# Reshaping a minibinder against a HicB family protein

The starting design is an 87-residue helical minibinder that rests its first and third helices against the target, a bacterial HicB family protein.

Target sequence: MLKYSYTLTRDTNGTFLVQFPDIPEAVTVGDTREDARINAREALEAALEIYFDQKRAIPLPSTTPRGSESIVLPALVTAKVLLANEMIAQGIRKAELARRMGLHMPQIDRLLDLRHSSKIETVEAALQQLGRQLDVQVV

Starting design: MSRREREREDLRQLLAALAIQMLHFIKKPGEIDEEDLELIEKIAELMEKFESVDVSDEEEYEEFRNEIVDLFKEVVKHIRERRRRRR

Modelled complex:
Amino acid sequence: MLKYSYTLTRDTNGTFLVQFPDIPEAVTVGDTREDARINAREALEAALEIYFDQKRAIPLPSTTPRGSESIVLPALVTAKVLLANEMIAQGIRKAELARRMGLHMPQIDRLLDLRHSSKIETVEAALQQLGRQLDVQVV
Amino acid sequence: MSRREREREDLRQLLAALAIQMLHFIKKPGEIDEEDLELIEKIAELMEKFESVDVSDEEEYEEFRNEIVDLFKEVVKHIRERRRRRR
């Protein structure tokens, strides 16, 4: 489970500023607390997509500020984040993963697209090609 | 890290987040319109102004930070409006 904390800070302009301690690129604003919470999900996803595009290891949750709120990534998104981080850790590029899985590059592109509704079995198979297993728990 | 260094880094991160969010939005399919260009230019102007902001002057620091937040509001509103039209 990947649970990212964020803070809501009211600015002098009456705007709510959203910041994620673990993901510096994830920043947004909202006119109300509710708007800011909605925008926070989009900001987190947009920031994570930047990490994917830049092939940078995605920081894992580690900071929980007092009074902070949090977003739990959906299970499929979590699996894609972990896959991306494992590829970086092993130095495995998309083309090599495609070859190992017998897939074409567009299929790998979709697998590593956080907004695409991939099958969990495909993410699991990708992790297995990297010598890893996906462990799912209900908490 | 000194207080001055922390304050400058905070401003840099806000500007970077703003630029990244706008960049990520314009990478998606679709034409870059005049409003996109205006927002990009405003971001560039803030980046240039950042080079000369005196973070040790508390009033100047707060004023510049508010400029960044105000532009963030414009960018977020613009992105949300564009996504609604594309649906």

On binder helix 1, Ala17, Ile20 and His24 pack along a target surface running from Glu25 and Val27 to the helix bearing Glu49 and Ile50. On helix 3, Phe72, Lys73 and Val76 lie against the target's strands, while Arg65, Arg80 and Arg83 pair with acidic side chains.

All structures and binding outcomes here are computed, not measured. Each mutant changes the binder and is compared with the parent sequence, the best design up to that point.

## Mutant 1

Does Val76 to Thr compromise predicted binding?

Result: No, it is essentially intact. On helix 3, valine packs against target Val29, whereas the similarly sized threonine hydrogen-bonds to target Thr28. Nearby polar gains come with packing losses and may cancel out. The parent stays.

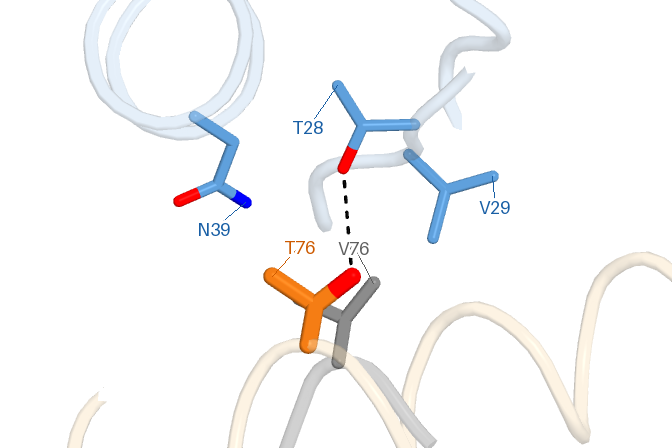
Val76 to Thr near target Thr28, Val29 and Asn39, with the old side chain gray, the new one orange and target residues blue. These views use one predicted model apiece and draw its polar contacts as dashes; a bond that most other predictions lack is treated as absent in the text.

## Mutant 2

Would Asp70 to Thr be a step backward?

Result: No, the prediction stands still, and the parent is kept. This helix 3 position loses its hydrogen bond to target Asn13, but binder Asn66 picks up that partner, which may compensate.

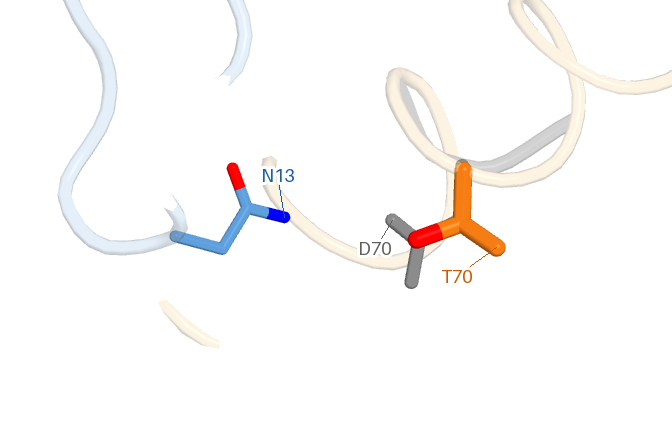
Asp70 to Thr beside target Asn13.

## Mutant 3

Do Gln21 to Met and Lys27 to Pro weaken binding relative to the parent?

Result: No, they match it in the model, and neither is adopted. On helix 1, glutamine only grazes target Val27 and Thr28, while methionine packs against Thr28. Proline gives up lysine's salt bridge to target Asp53. A gain may be masking a loss.

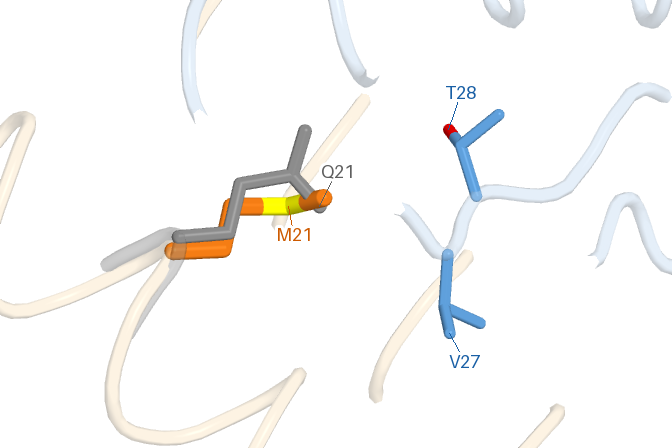
Gln21 to Met with target Val27 and Thr28.

## Mutant 4

Would ordering Arg83 to His give me a better binder?

Result: No, an equivalent one is expected, so the parent stays. Histidine, shorter and mostly uncharged, loses the salt bridge from helix 3 to target Glu42. That pairing appears dispensable.

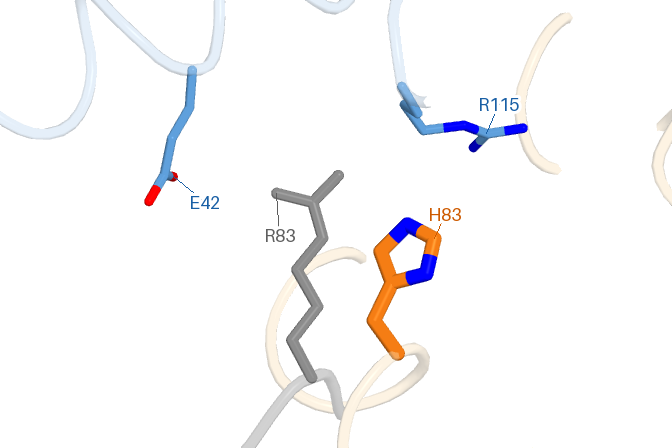
Arg83 to His near target Glu42 and Arg115.

## Mutant 5

Can I order His24 to Phe with Phe72 to Asp without losing binding?

Result: No, predicted binding drops, and both changes are discarded. The model finds no reliable placement for this binder. In the parent, His24 packs on target Ala46, Glu49 and Ile50 and hydrogen-bonds to Glu49, a bond phenylalanine cannot make. Phe72 covers target Val27, Thr28 and Val29, a largely nonpolar patch ill suited to aspartate. Either change could be responsible.

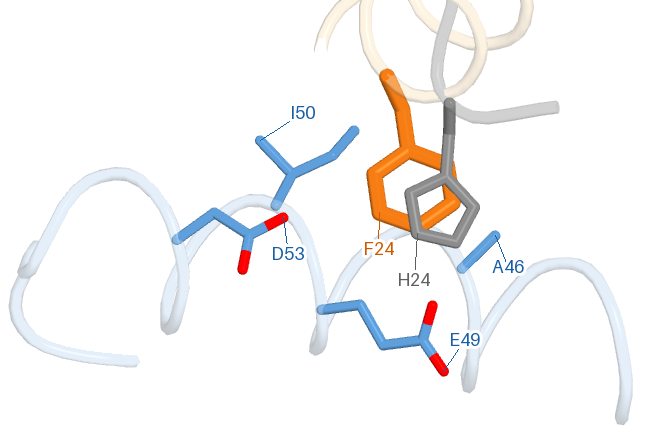
His24 to Phe among target Ala46, Glu49, Ile50 and Asp53.

## Mutant 6

Is the predicted effect of Val76 to Ile enhancing, neutral or detrimental?

Result: Neutral, leaving the parent in place. The larger isoleucine packs against target Asn39 instead of Val29. Like threonine, it trades one partner for another, suggesting a tolerant position.

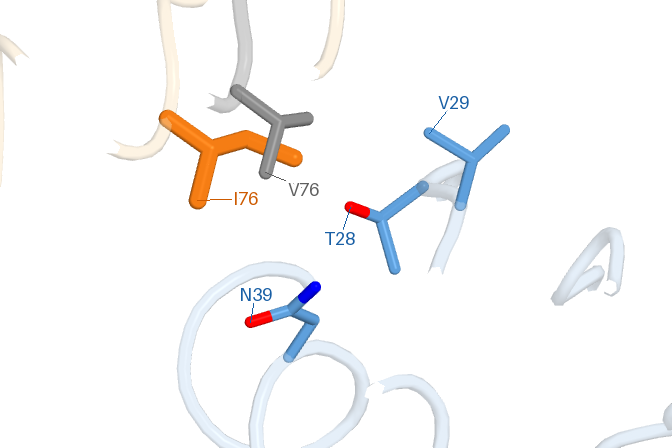
Val76 to Ile with target Thr28, Val29 and Asn39.

## Mutant 7

Tell me whether Phe72 to Glu with Arg83 to Val compromises binding.

Result: Yes, the prediction worsens, so neither is kept. No dependable bound arrangement emerges. The changes remove the ring covering target Val27 to Val29 and the salt bridge to target Glu42. Since mutant 4 loses that bridge harmlessly, the charge at position 72 is the likelier cause.

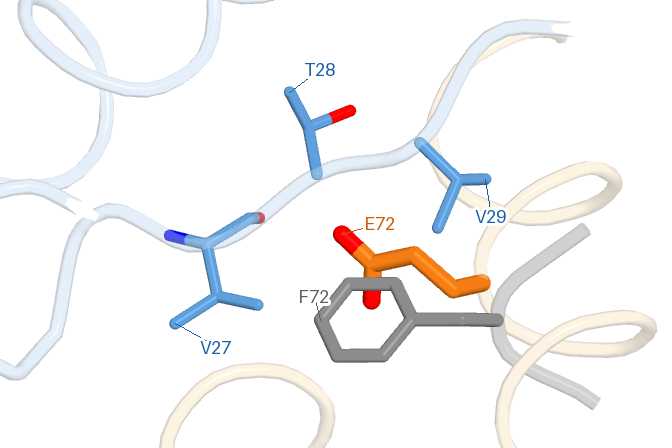
Phe72 to Glu against target Val27, Thr28 and Val29.

## Mutant 8

Would Arg80 to Lys set this binder back?

Result: No, it is a predicted step forward and becomes the parent. On helix 3, arginine's salt bridge to target Asp35 gives way to a hydrogen bond from lysine to target Asn39. The slimmer side chain may fit better here. Binder Gln21 also bonds to the backbone of target Val27, though it does so in several neutral mutants too.

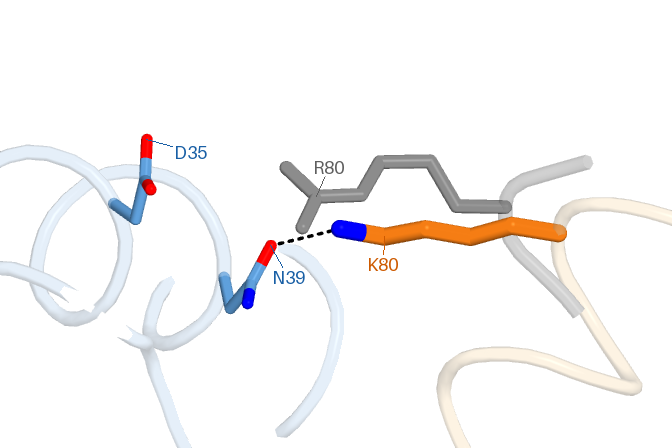
Arg80 to Lys near target Asp35 and Asn39.

## Mutant 9

Does Pro29 to Tyr compromise binding relative to the parent?

Result: No, it is a computed improvement and is carried forward. Neither residue makes lasting contact with the target in this comparison, although binder Ile20 gains packing on target Glu25. Replacing proline may ease the end of helix 1, but the contacts do not settle the cause.

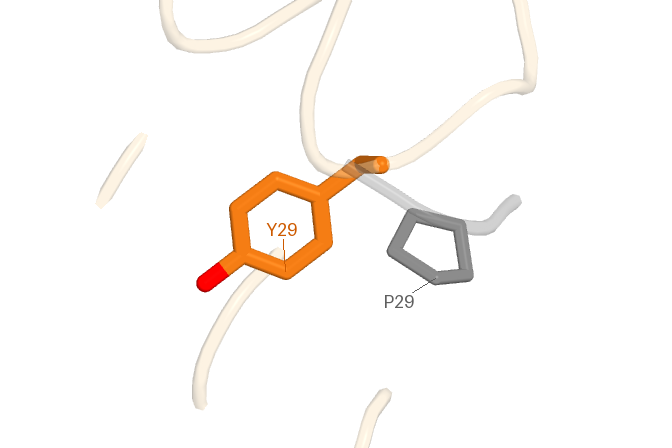
Pro29 to Tyr, with no target residue near enough to be drawn.

## Mutant 10

Would ordering Gln21 to Tyr with Phe72 to Lys give me a better binder?

Result: No, a far worse one is predicted, and the parent stays. The binder no longer docks convincingly. In the parent, Gln21 hydrogen-bonds to the backbone of target Glu25 and Val27, a role that bulky tyrosine is unlikely to copy. Lysine again replaces the nonpolar ring at position 72 with a charge. Their separate costs are unknown.

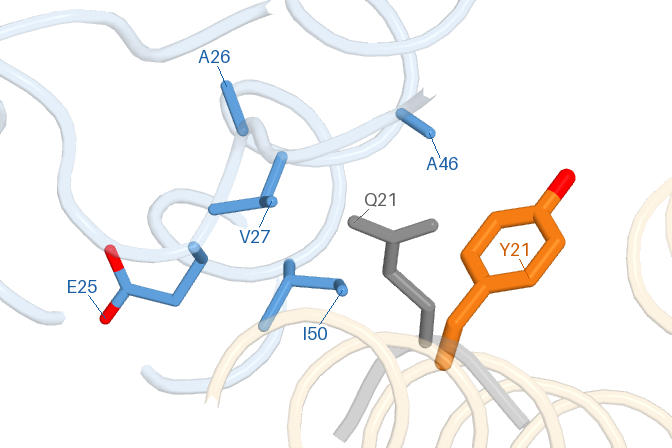
Gln21 to Tyr among target Glu25, Ala26, Val27, Ala46 and Ile50.

## Mutant 11

Can I order Val69 to Lys without worrying about binding?

Result: No, predicted binding falls sharply, so valine stays. On helix 3, valine packs against target Thr15 and Leu17. Lysine keeps Leu17 and forms a salt bridge with target Asp11, but binder Leu14, Ile20 and Gln21 all lose contacts. The bridge may not repay the cost of placing a charge against this partly nonpolar strand surface.

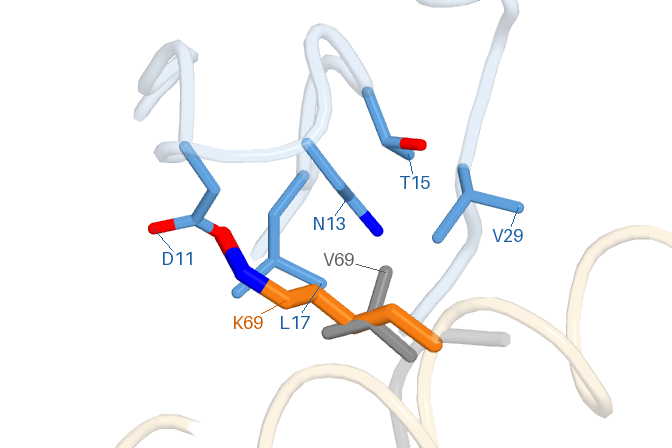
Val69 to Lys with target Asp11, Asn13, Thr15, Leu17 and Val29.

## Mutant 12

Together, are Ala16 to Gly, Ala44 to Gly and Val69 to Leu enhancing, neutral or detrimental?

Result: Enhancing, by prediction, and all three enter the parent sequence. Positions 16 and 44, on helices 1 and 2, have no stable target contact before or after. Leucine shifts from valine's partners, target Thr15 and Leu17, to target Asp11 without adding charge. Binder Arg65 gains a salt bridge to Asp11, and binder Asn66 packs on target Asn13. Leucine is a plausible contributor, but its effect is not isolated.

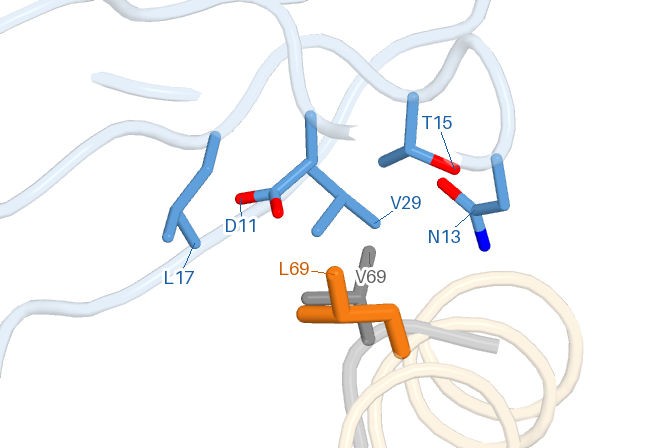
Val69 to Leu with target Asp11, Asn13, Thr15, Leu17 and Val29.

## Mutant 13

Is binding compromised by Ile20 to Leu?

Result: No, modelled binding holds, and the parent is unchanged. Isoleucine on helix 1 packs against target Glu25 and Ile50, whereas leucine only brushes them and target Gln54. A looser nonpolar fit seems acceptable.

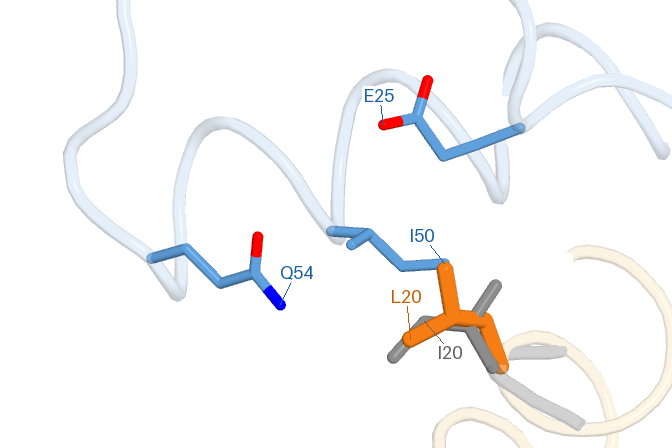
Ile20 to Leu near target Glu25, Ile50 and Gln54.

## Mutant 14

Would Arg83 to Asn be a step backward?

Result: No, the prediction stays about level, and arginine remains. Asparagine loses the packing and salt bridge with target Glu42, but also removes a positive charge near target Arg115. Lost attraction and relieved repulsion may balance.

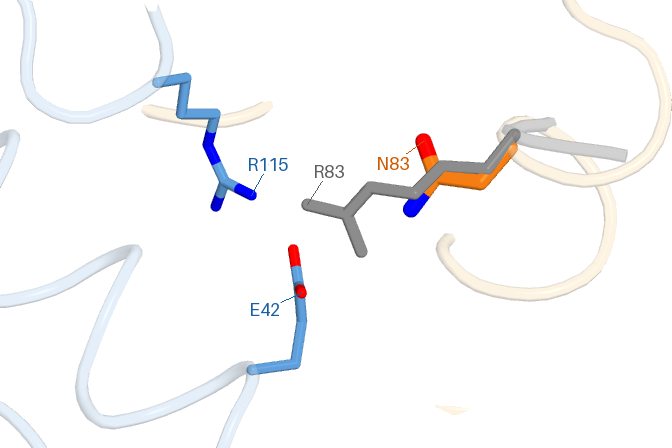
Arg83 to Asn near target Glu42 and Arg115.

## Mutant 15

Do Asp70 to Tyr and Val76 to Ala compromise binding relative to the parent?

Result: Yes, predicted binding is weaker, and both are dropped. Tyrosine loses the hydrogen bond to target Asn13. Valine by now only skims target Thr28, Val29 and Asn39, and alanine falls short of Val29. Binder Leu69 gains packing, while Leu14 and Lys73 lose some. Both positions tolerate other changes, so the contacts single out neither.

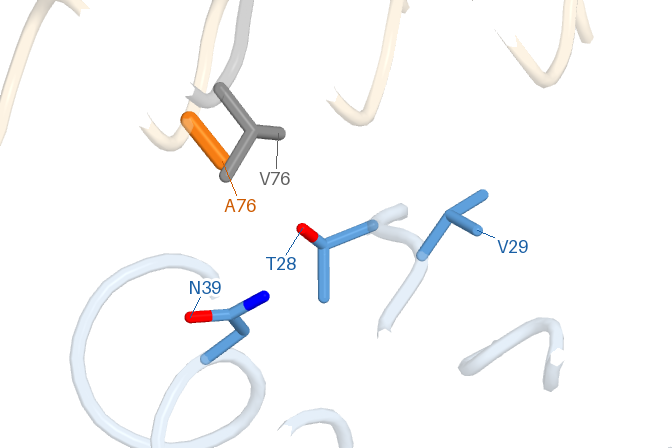
Val76 to Ala with target Thr28, Val29 and Asn39.

## Mutant 16

Would ordering Phe72 to Gln give me a better binder?

Result: No, a far worse one is expected, so phenylalanine stays. Glutamine hydrogen-bonds to target Thr28 and still touches Val29, but loses Val27. The binder shifts, and its Ile20 and Gln21 lose contacts. This lone change suggests that the large nonpolar ring anchors the interface, consistent with all three mutants carrying a charge here.

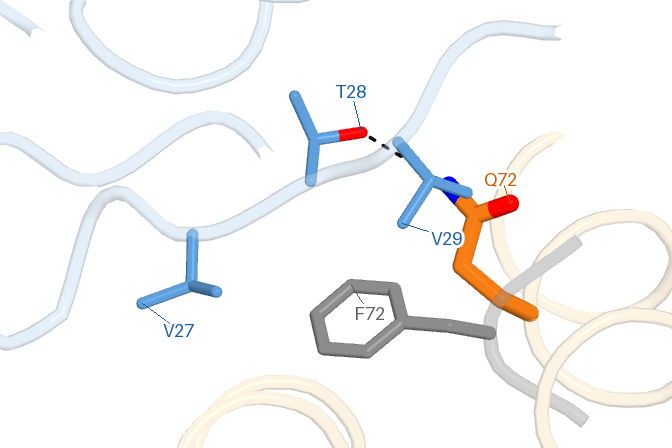
Phe72 to Gln against target Val27, Thr28 and Val29.

## Mutant 17

Can I order Gln13 to His with Ile32 to Lys without losing binding?

Result: Yes, binding is predicted to improve, and both are kept. On helix 1, glutamine only grazes target Gln19, Pro24 and Val27. Histidine packs on Gln19 and Val27 and hydrogen-bonds to Gln19 and the Pro24 backbone, as suits a flat, polar ring. Loop position 32 has no persistent target contact either way. The contacts point to histidine, though neither change is tested alone.

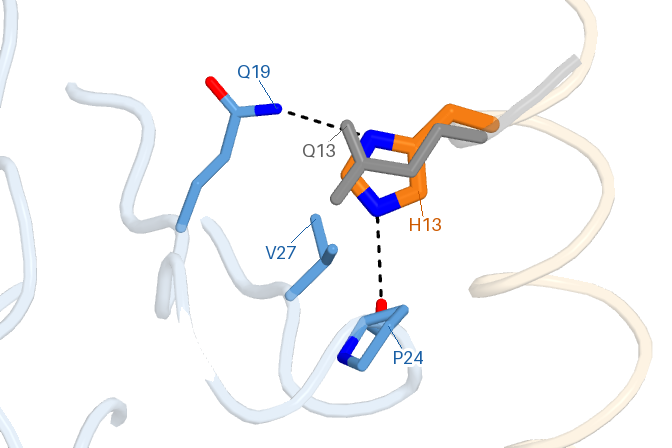
Gln13 to His with target Gln19, Pro24 and Val27.

## The final design

Mutant 17 is the best overall, with a confidently modelled interface and far better predicted binding than the start. It carries Gln13 to His, Ala16 to Gly, Pro29 to Tyr, Ile32 to Lys, Ala44 to Gly, Val69 to Leu and Arg80 to Lys.

Final sequence: MSRREREREDLRHLLGALAIQMLHFIKKYGEKDEEDLELIEKIGELMEKFESVDVSDEEEYEEFRNEILDLFKEVVKHIKERRRRRR

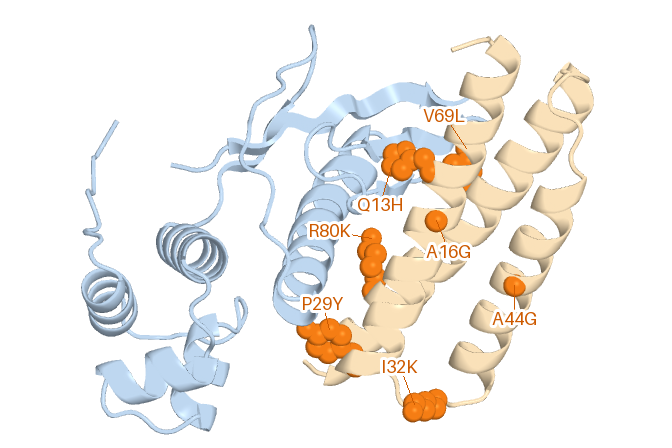
The final complex, with the target pale blue, the binder pale orange and side chains that differ from the start as orange spheres.

## What this target wants

The predictions favor a large nonpolar ring at binder position 72, covering target Val27 and Val29, and an uncharged aliphatic side chain at 69. Along helix 1, the best model places histidine at 13 against target Gln19, a nonpolar residue at 20 against target Ile50, and Gln21 on the backbone of target Glu25 and Val27. Binder His24 and Tyr29 both hydrogen-bond to target Glu49 in that model.

At position 80 the predictions prefer lysine to arginine, and it finally reaches both target Asp35 and Asn39. Binder Lys28, Arg65 and Lys73 pair with target Asp53, Asp11 and Asp31, respectively, though their individual value is untested. Position 83 is forgiving, and 70 and 76 accept modest changes.

The predictions argue against polar or charged replacements for Phe72, lysine at 69, and Tyr70 combined with Ala76. On this surface, a new hydrogen bond or salt bridge does not appear to make up for disturbing the central nonpolar packing.